The target is a DUF985 domain-containing protein from Actinomycetota, or possibly one domain of it.

Target sequence: MIEKEKTAEEISELLGLEPLPFEGGMWTQTLKDANSTAIYYLLSENDFSAMHKLESDEVYHYYAGAPAQMLLLSPDGGIDQPVLGSDLDSGQRPQVIVESGVWQGSSTMGKWTLLGTTMSPPYSQDFFKLGDREELVKGWPDADKKIQELTREDISG

Starting design, an 89-residue minibinder: SKLEKYLKKFGFTLKKFRNHIKYIARLLLGKNSSDMSLEEFIELYMKLFKKFLEWYFGVEGFGGISEEEFKKLLKEQIEEIEEEEKEQQ

Modelled complex:
């Protein structure tokens, strides 16, 4: 049997996903308790996870679809670009850990990528920061082009 | 302003908030393309923003202001954005 290819919209409807403000992508929370949270997270070709920073470790779990290209900017100046996906021979990994304080962004390499993420601890005051394009380029100039791709400019008509 | 002070609690500038409003509008209008009233957009945006605050900041409601006050501030921003876009045509 040939499996039907689902669209990002069909996946969103089936899983009850909604737009994630500021960061982008489609999401829903599947676990929230005092120790941890978990979500489904969907990236589509018409969107991306904008550069942001969290104050907890976040583990990404690849579930299905095209691989997702990540950009990680470490406080020490490091730049890493892991790929979430199932093709181990090409260097993709189905799990990527983003440590607390690392700037992160991502985009699908195809029509869509379905992920889960988990965080422990779940949240705190000042937990989330959305990345500012100019500040990030200043801090990591070698990632200039990728930062521009994963940040949002003013939207003008 | 009151809105800028409120947004700063969550690490946002007024500029980023306004850009997010535009982003959500383009996402929802591109998806449905037909008659979404101003009131329908406001209600949907408020739902999304509230879930975001709960997810990333662990707050309930709108984090120190009433739902009515946030709705008022949001509506004011939408109206300013629409006026600015008309003037740029």
């Amino acid at each position: 049997m040939i499996e039907k290819e689902k669209t990002a919209e069909e996946i969103s409807e089936l899983l009850g996903l909604e737009p994630l403000p500021f960061e982008g992508g489609m999401w829903t929370q599947t676990l929230k308790d005092a120790n941890s949270t978990a979500i489904y997270y969907l990236l589509s070709e018409n969107d991306f996870s904008a550069m942001h920073k969290l104050e907890s470790d976040e583990v990404y779990h690849y579930y299905a679809g095209a691989p997702a290209q990540m950009l990680l900017l470490s406080p020490d100046g490091g730049i890493d670009q892991p790929v979430l996906g199932s093709d181990l021979d090409s260097g993709q990994r189905p799990q990527v850990i983003v440590e607390s304080g690392v700037w992160q962004g991502s985009s699908t390499m195809g029509k869509w990528t379905l992920l889960g993420t988990t965080m422990s601890p779940p949240y705190s005051q000042d937990f989330f920061k959305l990345g500012d394009r100019e500040e990030l380029v200043k801090g990591w100039p070698d990632a200039d082009k990728k930062i521009q791709e994963l940040t949002r400019e003013d939207i003008s008509g | 302003s009151k809105l800028e002070k409120y947004l700063k609690k969550f690490g946002f500038t007024l500029k980023k908030f306004r850009n997010h409003i535009k982003y959500i509008a383009r996402l929802l209008l591109g998806k449905n393309s037909s008659d979404m009233s101003l009131e329908e957009f406001i209600e949907l945006y408020m739902k999304l923003f509230k879930k975001f605050l709960e997810w990333y900041f662990g707050v309930e409601g709108f984090g120190g202001i009433s739902e009515e006050e946030f709705k008022k501030l949001l509506k004011e921003q939408i109206e300013e954005i629409e006026e600015e876009e008309k003037e740029q045509q």

The target site spans strands and adjoining loops. It includes the stretch from E18 to G24, a nonpolar patch around F128 and L130, and the tail from R152 to S156. The binder meets it mainly with helices 2 and 3. Each trial makes one change to the working design, the best variant so far, and is compared with it. All structures and outcomes are computational predictions, not laboratory measurements.

## Trial 1: H20Y

Binder H20, in helix 2, rests against target P21 and F22 and hydrogen-bonds to the F22 backbone. The H20Y change seems to hurt predicted binding. The variant has no reliable bound structure, but tyrosine may be too large for this close approach to the target loop.

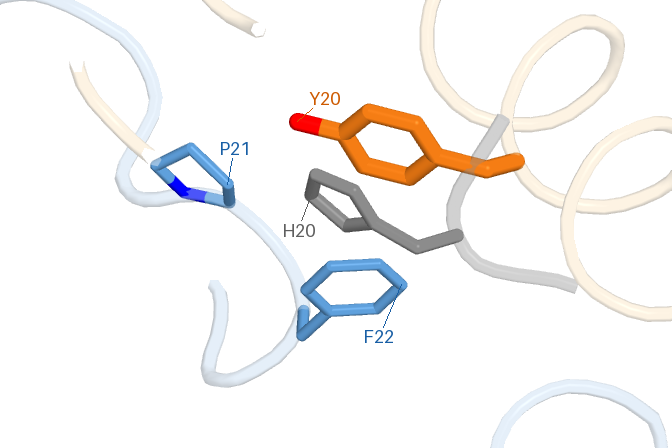
H20Y, with the old side chain in gray, the new one in orange, and target P21 and F22 in blue. Throughout, dashed lines are the polar contacts of just the one model drawn; the text goes by what most predictions agree on, which may be fewer bonds.

## Trial 2: F57L

Binder F57, in helix 3, contacts target F128. Adding F57L is expected to weaken binding. The binder can no longer be placed with confidence, so poorer coverage of F128 by the smaller, nonaromatic leucine is only a possible cause.

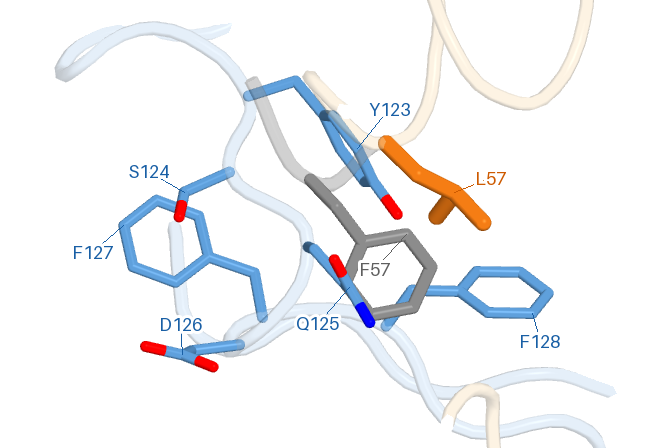
F57L beside target residues Y123 through F128.

## Trial 3: Y56F

Binder Y56, in helix 3, hydrogen-bonds to target E23 and lies against L54, F127 and F128. With Y56F, modelled binding drops sharply, and the bound arrangement becomes uncertain. Phenylalanine lacks only the hydroxyl, which suggests that this position needs a polar tip near target E23.

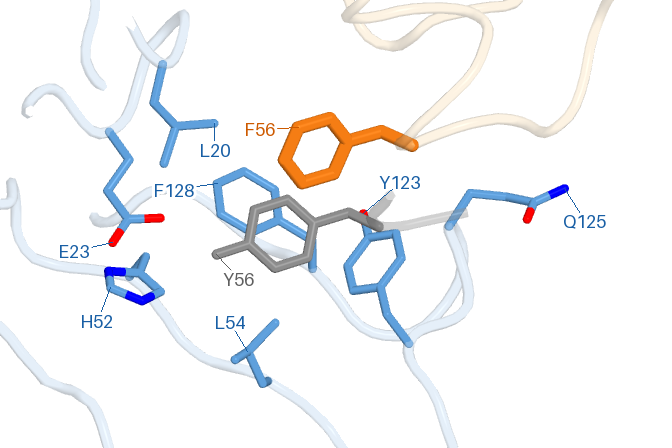
Y56F among target residues including E23, H52, L54 and F128.

## Trial 4: K16Q

Binder K16, in helix 2, hydrogen-bonds to the backbone of target L130 and contacts D132. For K16Q, the predicted outcome is a gain of affinity, and the change enters the working design. Glutamine only grazes target F22 and L130, so the contacts do not explain the gain.

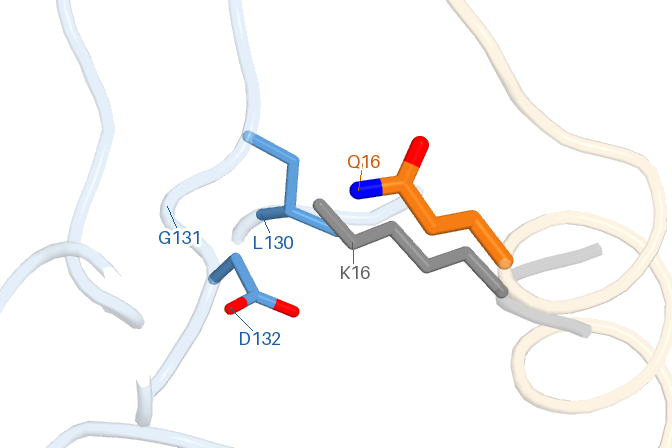
K16Q beside target L130, G131 and D132.

## Trial 5: Y23L

Binder Y23, in helix 2, sits against target D47 and R152 and hydrogen-bonds to D47. When introduced, Y23L impairs predicted binding. Leucine touches target R152 and I155, and binder R26 reaches I155, while binder L27 leaves target P19. The added packing probably cannot replace the hydroxyl's bond to D47.

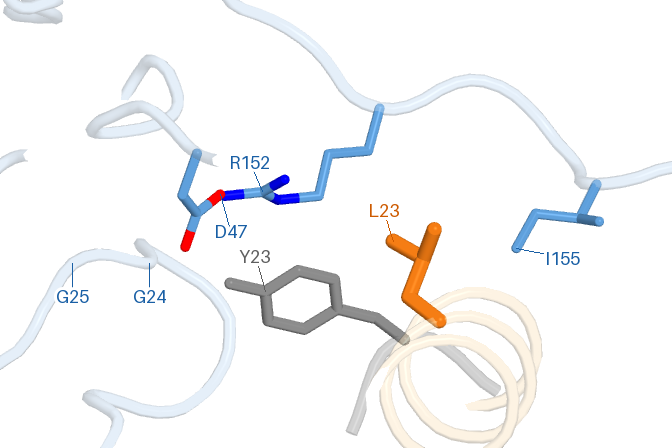
Y23L with target G24, G25, D47, R152 and I155.

## Trial 6: N19K

Binder N19, in helix 2, hydrogen-bonds to the backbone of target R152. Compared with the working design, N19K is predicted to reduce affinity greatly. Lysine forms a salt bridge with target E153, and binder W55 trades target Q29 for L20. A short amide may hold the target's tail more precisely than a long, flexible lysine.

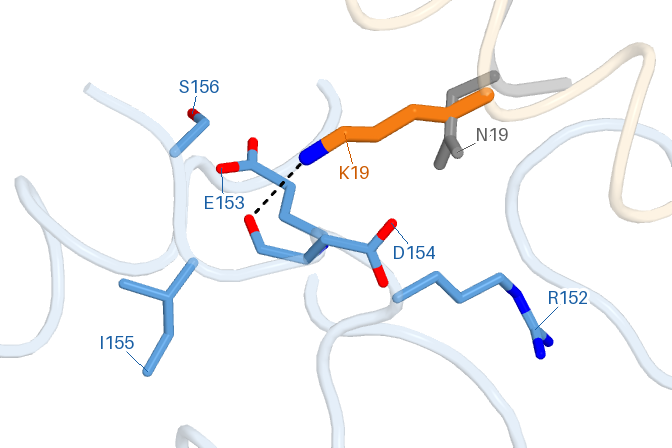
N19K alongside target residues R152 through S156.

## Trial 7: Q16M

Binder Q16 makes only light contact with target F22 and L130. The Q16M change appears to hurt computed binding, although methionine settles against L130. Since glutamine also outranks lysine, the position may prefer an uncharged polar side chain.

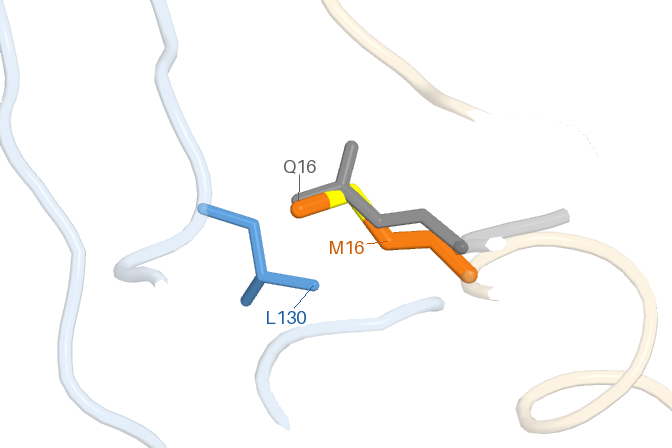
Q16M next to target L130.

## Trial 8: Y56E

In the working design, binder Y56 lies against target L54, F127 and F128. Adding Y56E is expected to make binding much weaker. No dependable complex emerges, but glutamate plausibly gives up the ring's packing while bringing a repelling negative charge near target E23.

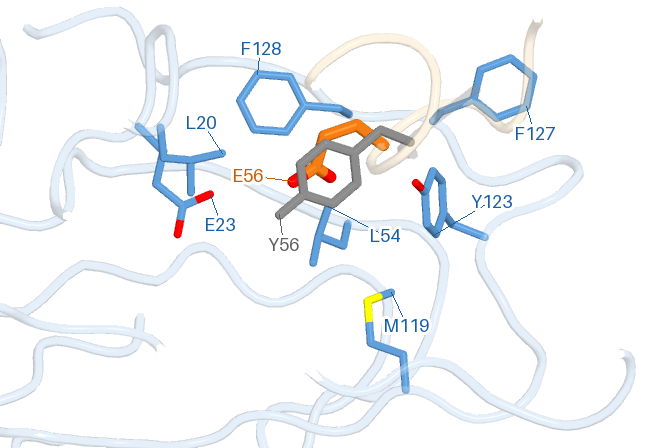
Y56E among target residues including E23, L54, F127 and F128.

## Trial 9: L28Y

Binder L28, in helix 2, has no consistent contact with the target. With L28Y, modelled binding falls steeply. Tyrosine just brushes target P19, while binder L48 loses P19 and a backbone hydrogen bond between binder E54 and target K32 disappears. The bulky ring may disturb how helix 3 is seated.

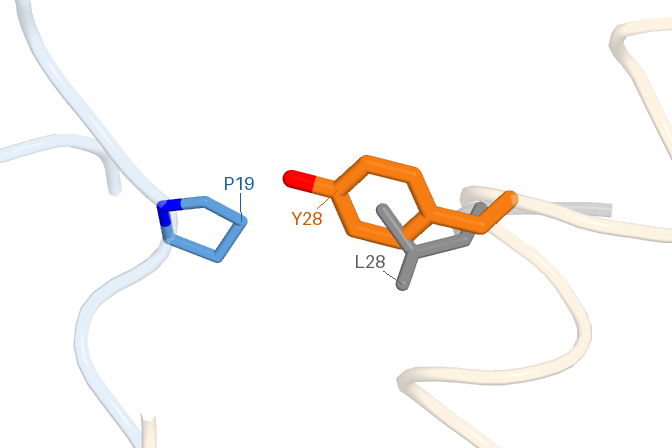
L28Y near target P19.

## Trial 10: L27G

Binder L27, in helix 2, leans on target P19. For L27G, the predicted outcome is a loss of affinity. Glycine makes no lasting target contact, and binder Y23 stops packing against target D47, although binder K22 gains a hydrogen bond to the backbone of target I155. Glycine likely both uncovers the proline and loosens the helix.

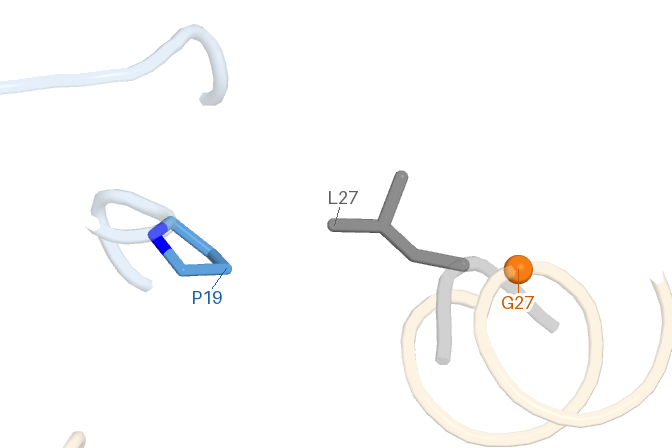
L27G near target P19.

## Trial 11: Y56R

Binder Y56 presents its ring to target L54, F127 and F128. When introduced, Y56R greatly improves predicted binding, and the working design becomes K16Q+Y56R. Arginine forms salt bridges with target E23 and E58 while still touching L54 and F128. It probably suits this mixed pocket because its hydrocarbon stem can pack while its positive tip pairs with the acids.

Neighboring contacts also shift. Binder F52 gains target L20 and E23, and binder W55 gains target L20 but loses Q29 and T37. The backbone hydrogen bond between binder E54 and target K32 is lost.

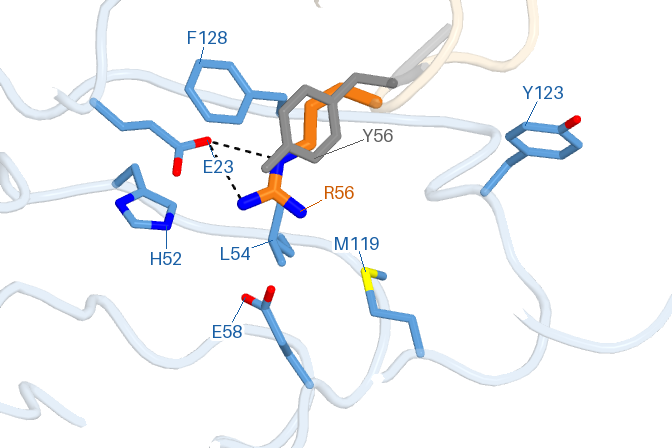
Y56R among target residues including E23, L54, E58 and F128.

## Trial 12: W55H

Binder W55, in helix 3, covers target L20, W27 and I39. Relative to the working design, W55H is predicted to reduce affinity. Histidine keeps W27 and hydrogen-bonds to target Q29, but binder K47 loses its salt bridge to target E18, and binder F52 loses target L20 and E23. The smaller, more polar ring probably underfills this nonpolar surface.

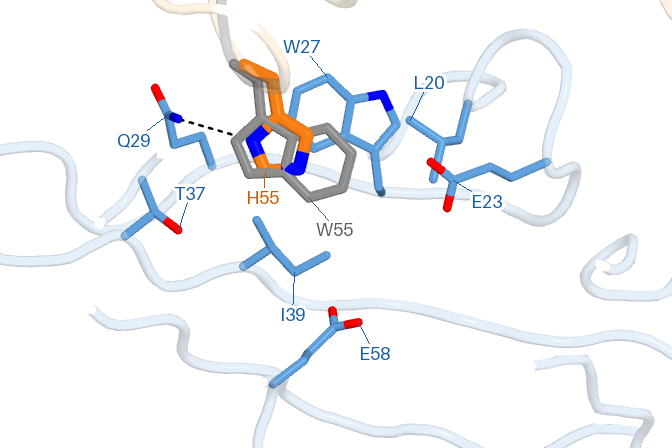
W55H among target residues including L20, W27, Q29 and I39.

## Trial 13: H20D

Binder H20 touches target P21 and F22 and hydrogen-bonds to the F22 backbone. The H20D change seems to help predicted binding, making the working design K16Q+H20D+Y56R. Aspartate keeps the same contacts, while binder L48 reaches target P21 and binder R56 hydrogen-bonds to target H52. A compact hydrogen-bond acceptor may allow closer seating, consistent with the poorer result for tyrosine.

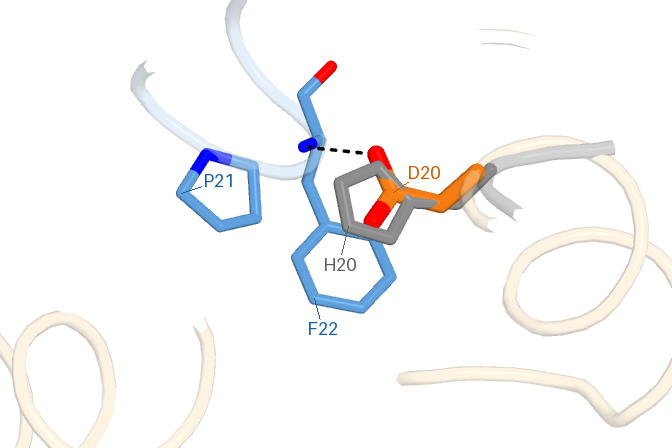
H20D beside target P21 and F22.

## Trial 14: Q88E

Binder Q88, in helix 4, makes no persistent target contact. Adding Q88E is expected to leave binding about the same, and the change is not kept. Glutamate only skims target S156 and G157, probably too lightly for its charge to matter.

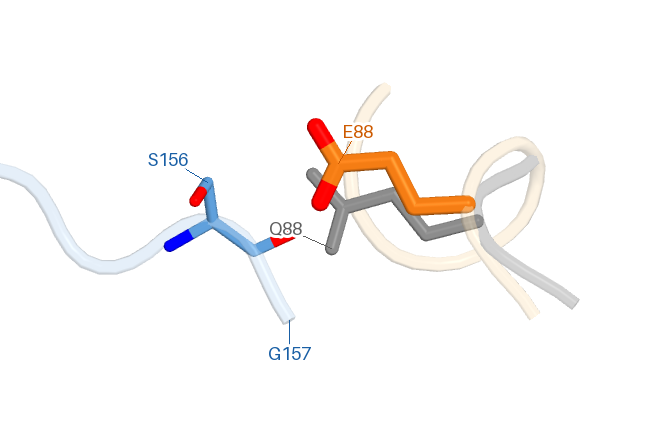
Q88E near target S156 and G157.

## Trial 15: F52M

Binder F52, in helix 3, contacts target L20 through E23 and F128. With F52M, modelled binding holds roughly steady, so phenylalanine stays. Methionine retains L20, P21 and F22. Binder G11, Q16 and Y23 gain hydrogen bonds to the target backbone at L130, G131 and G25, respectively, which may offset the reduced packing.

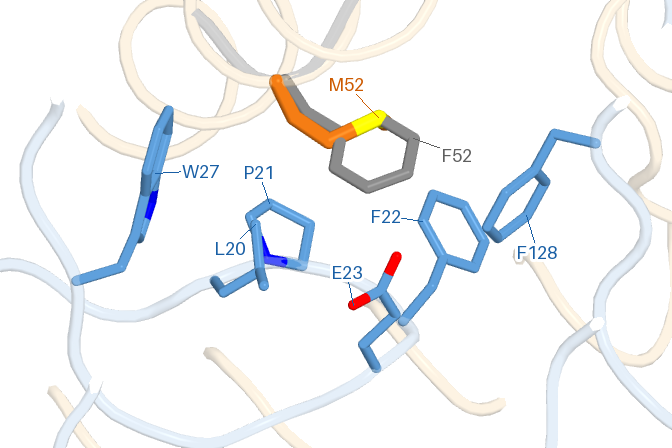
F52M with target L20 through E23, W27 and F128.

## Trial 16: L28V

Binder L28 now lightly touches target P19. For L28V, the predicted outcome is essentially unchanged affinity, and leucine is retained. Valine makes the same glancing contact, suggesting that this position accepts a modest aliphatic side chain more readily than tyrosine's bulk.

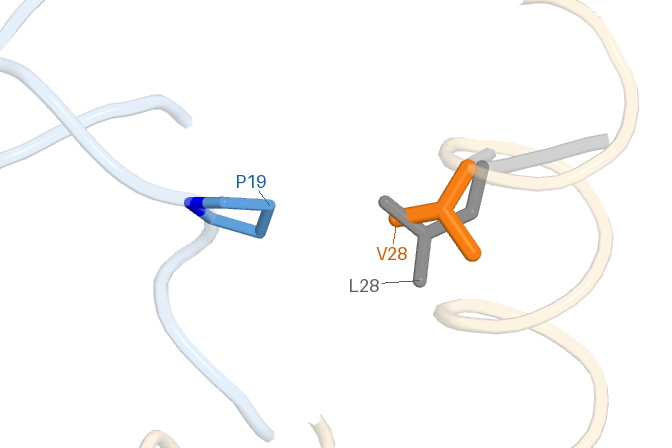
L28V near target P19.

## Trial 17: K15Q

Binder K15, in helix 2, forms a salt bridge with target E153. When introduced, K15Q has little effect on predicted binding and is not carried forward. Glutamine gives up the bridge and scarcely reaches target D154, so that charge pair probably contributes little.

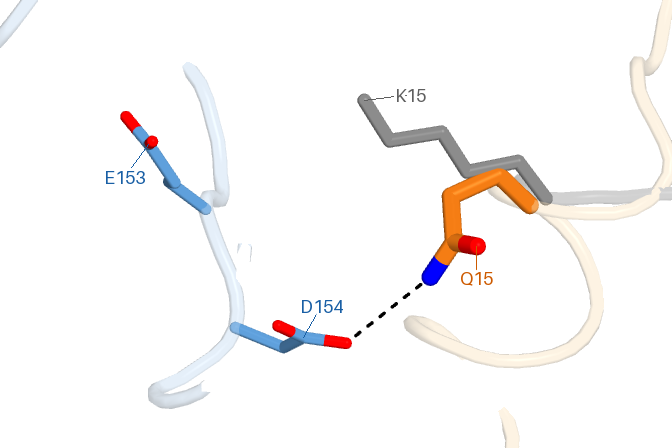
K15Q beside target E153 and D154.

## The resulting design and the target's preferences

The best variant is K16Q+H20D+Y56R. Its interface is modelled with confidence, and its predicted binding is far better than that of the starting design.

Final sequence: SKLEKYLKKFGFTLKQFRNDIKYIARLLLGKNSSDMSLEEFIELYMKLFKKFLEWRFGVEGFGGISEEEFKKLLKEQIEEIEEEEKEQQ

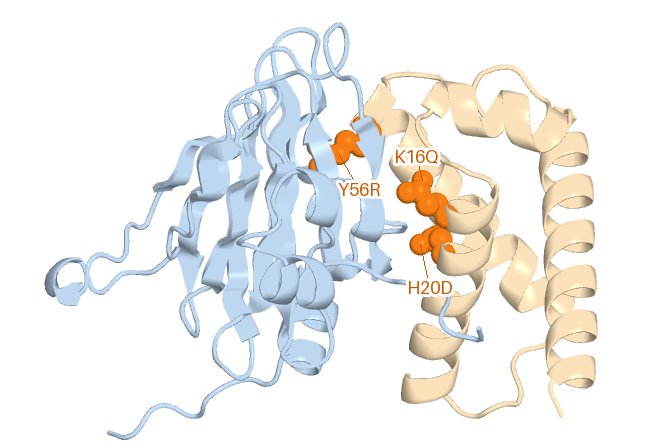
The whole final complex, with the target in pale blue, the binder in pale orange, and the K16Q+H20D+Y56R side chains as orange spheres.

On binder helix 3, the predictions most strongly favor arginine at 56, where it pairs with target E23 and E58 while packing against L54 and F128. Around it they favor large nonpolar side chains: tryptophan at 55, phenylalanine at 57, and phenylalanine or methionine at 52. Binder F12, L48 and F49 add further packing, and K47 and K51 pair with target E18, but these positions are untested.

On binder helix 2, the predictions favor polar side chains able to hydrogen-bond to the target backbone: glutamine at 16, asparagine at 19 and aspartate at 20. They also favor tyrosine at 23 for target D47 and leucine at 27 for target P19. Binder positions 15 and 88 tolerate the changes tried.

The predictions argue most against phenylalanine or glutamate at binder position 56, lysine at 19 and a bulky ring at 28. They also disfavor methionine at 16, tyrosine at 20, and the smaller side chains tried at 23, 27, 55 and 57.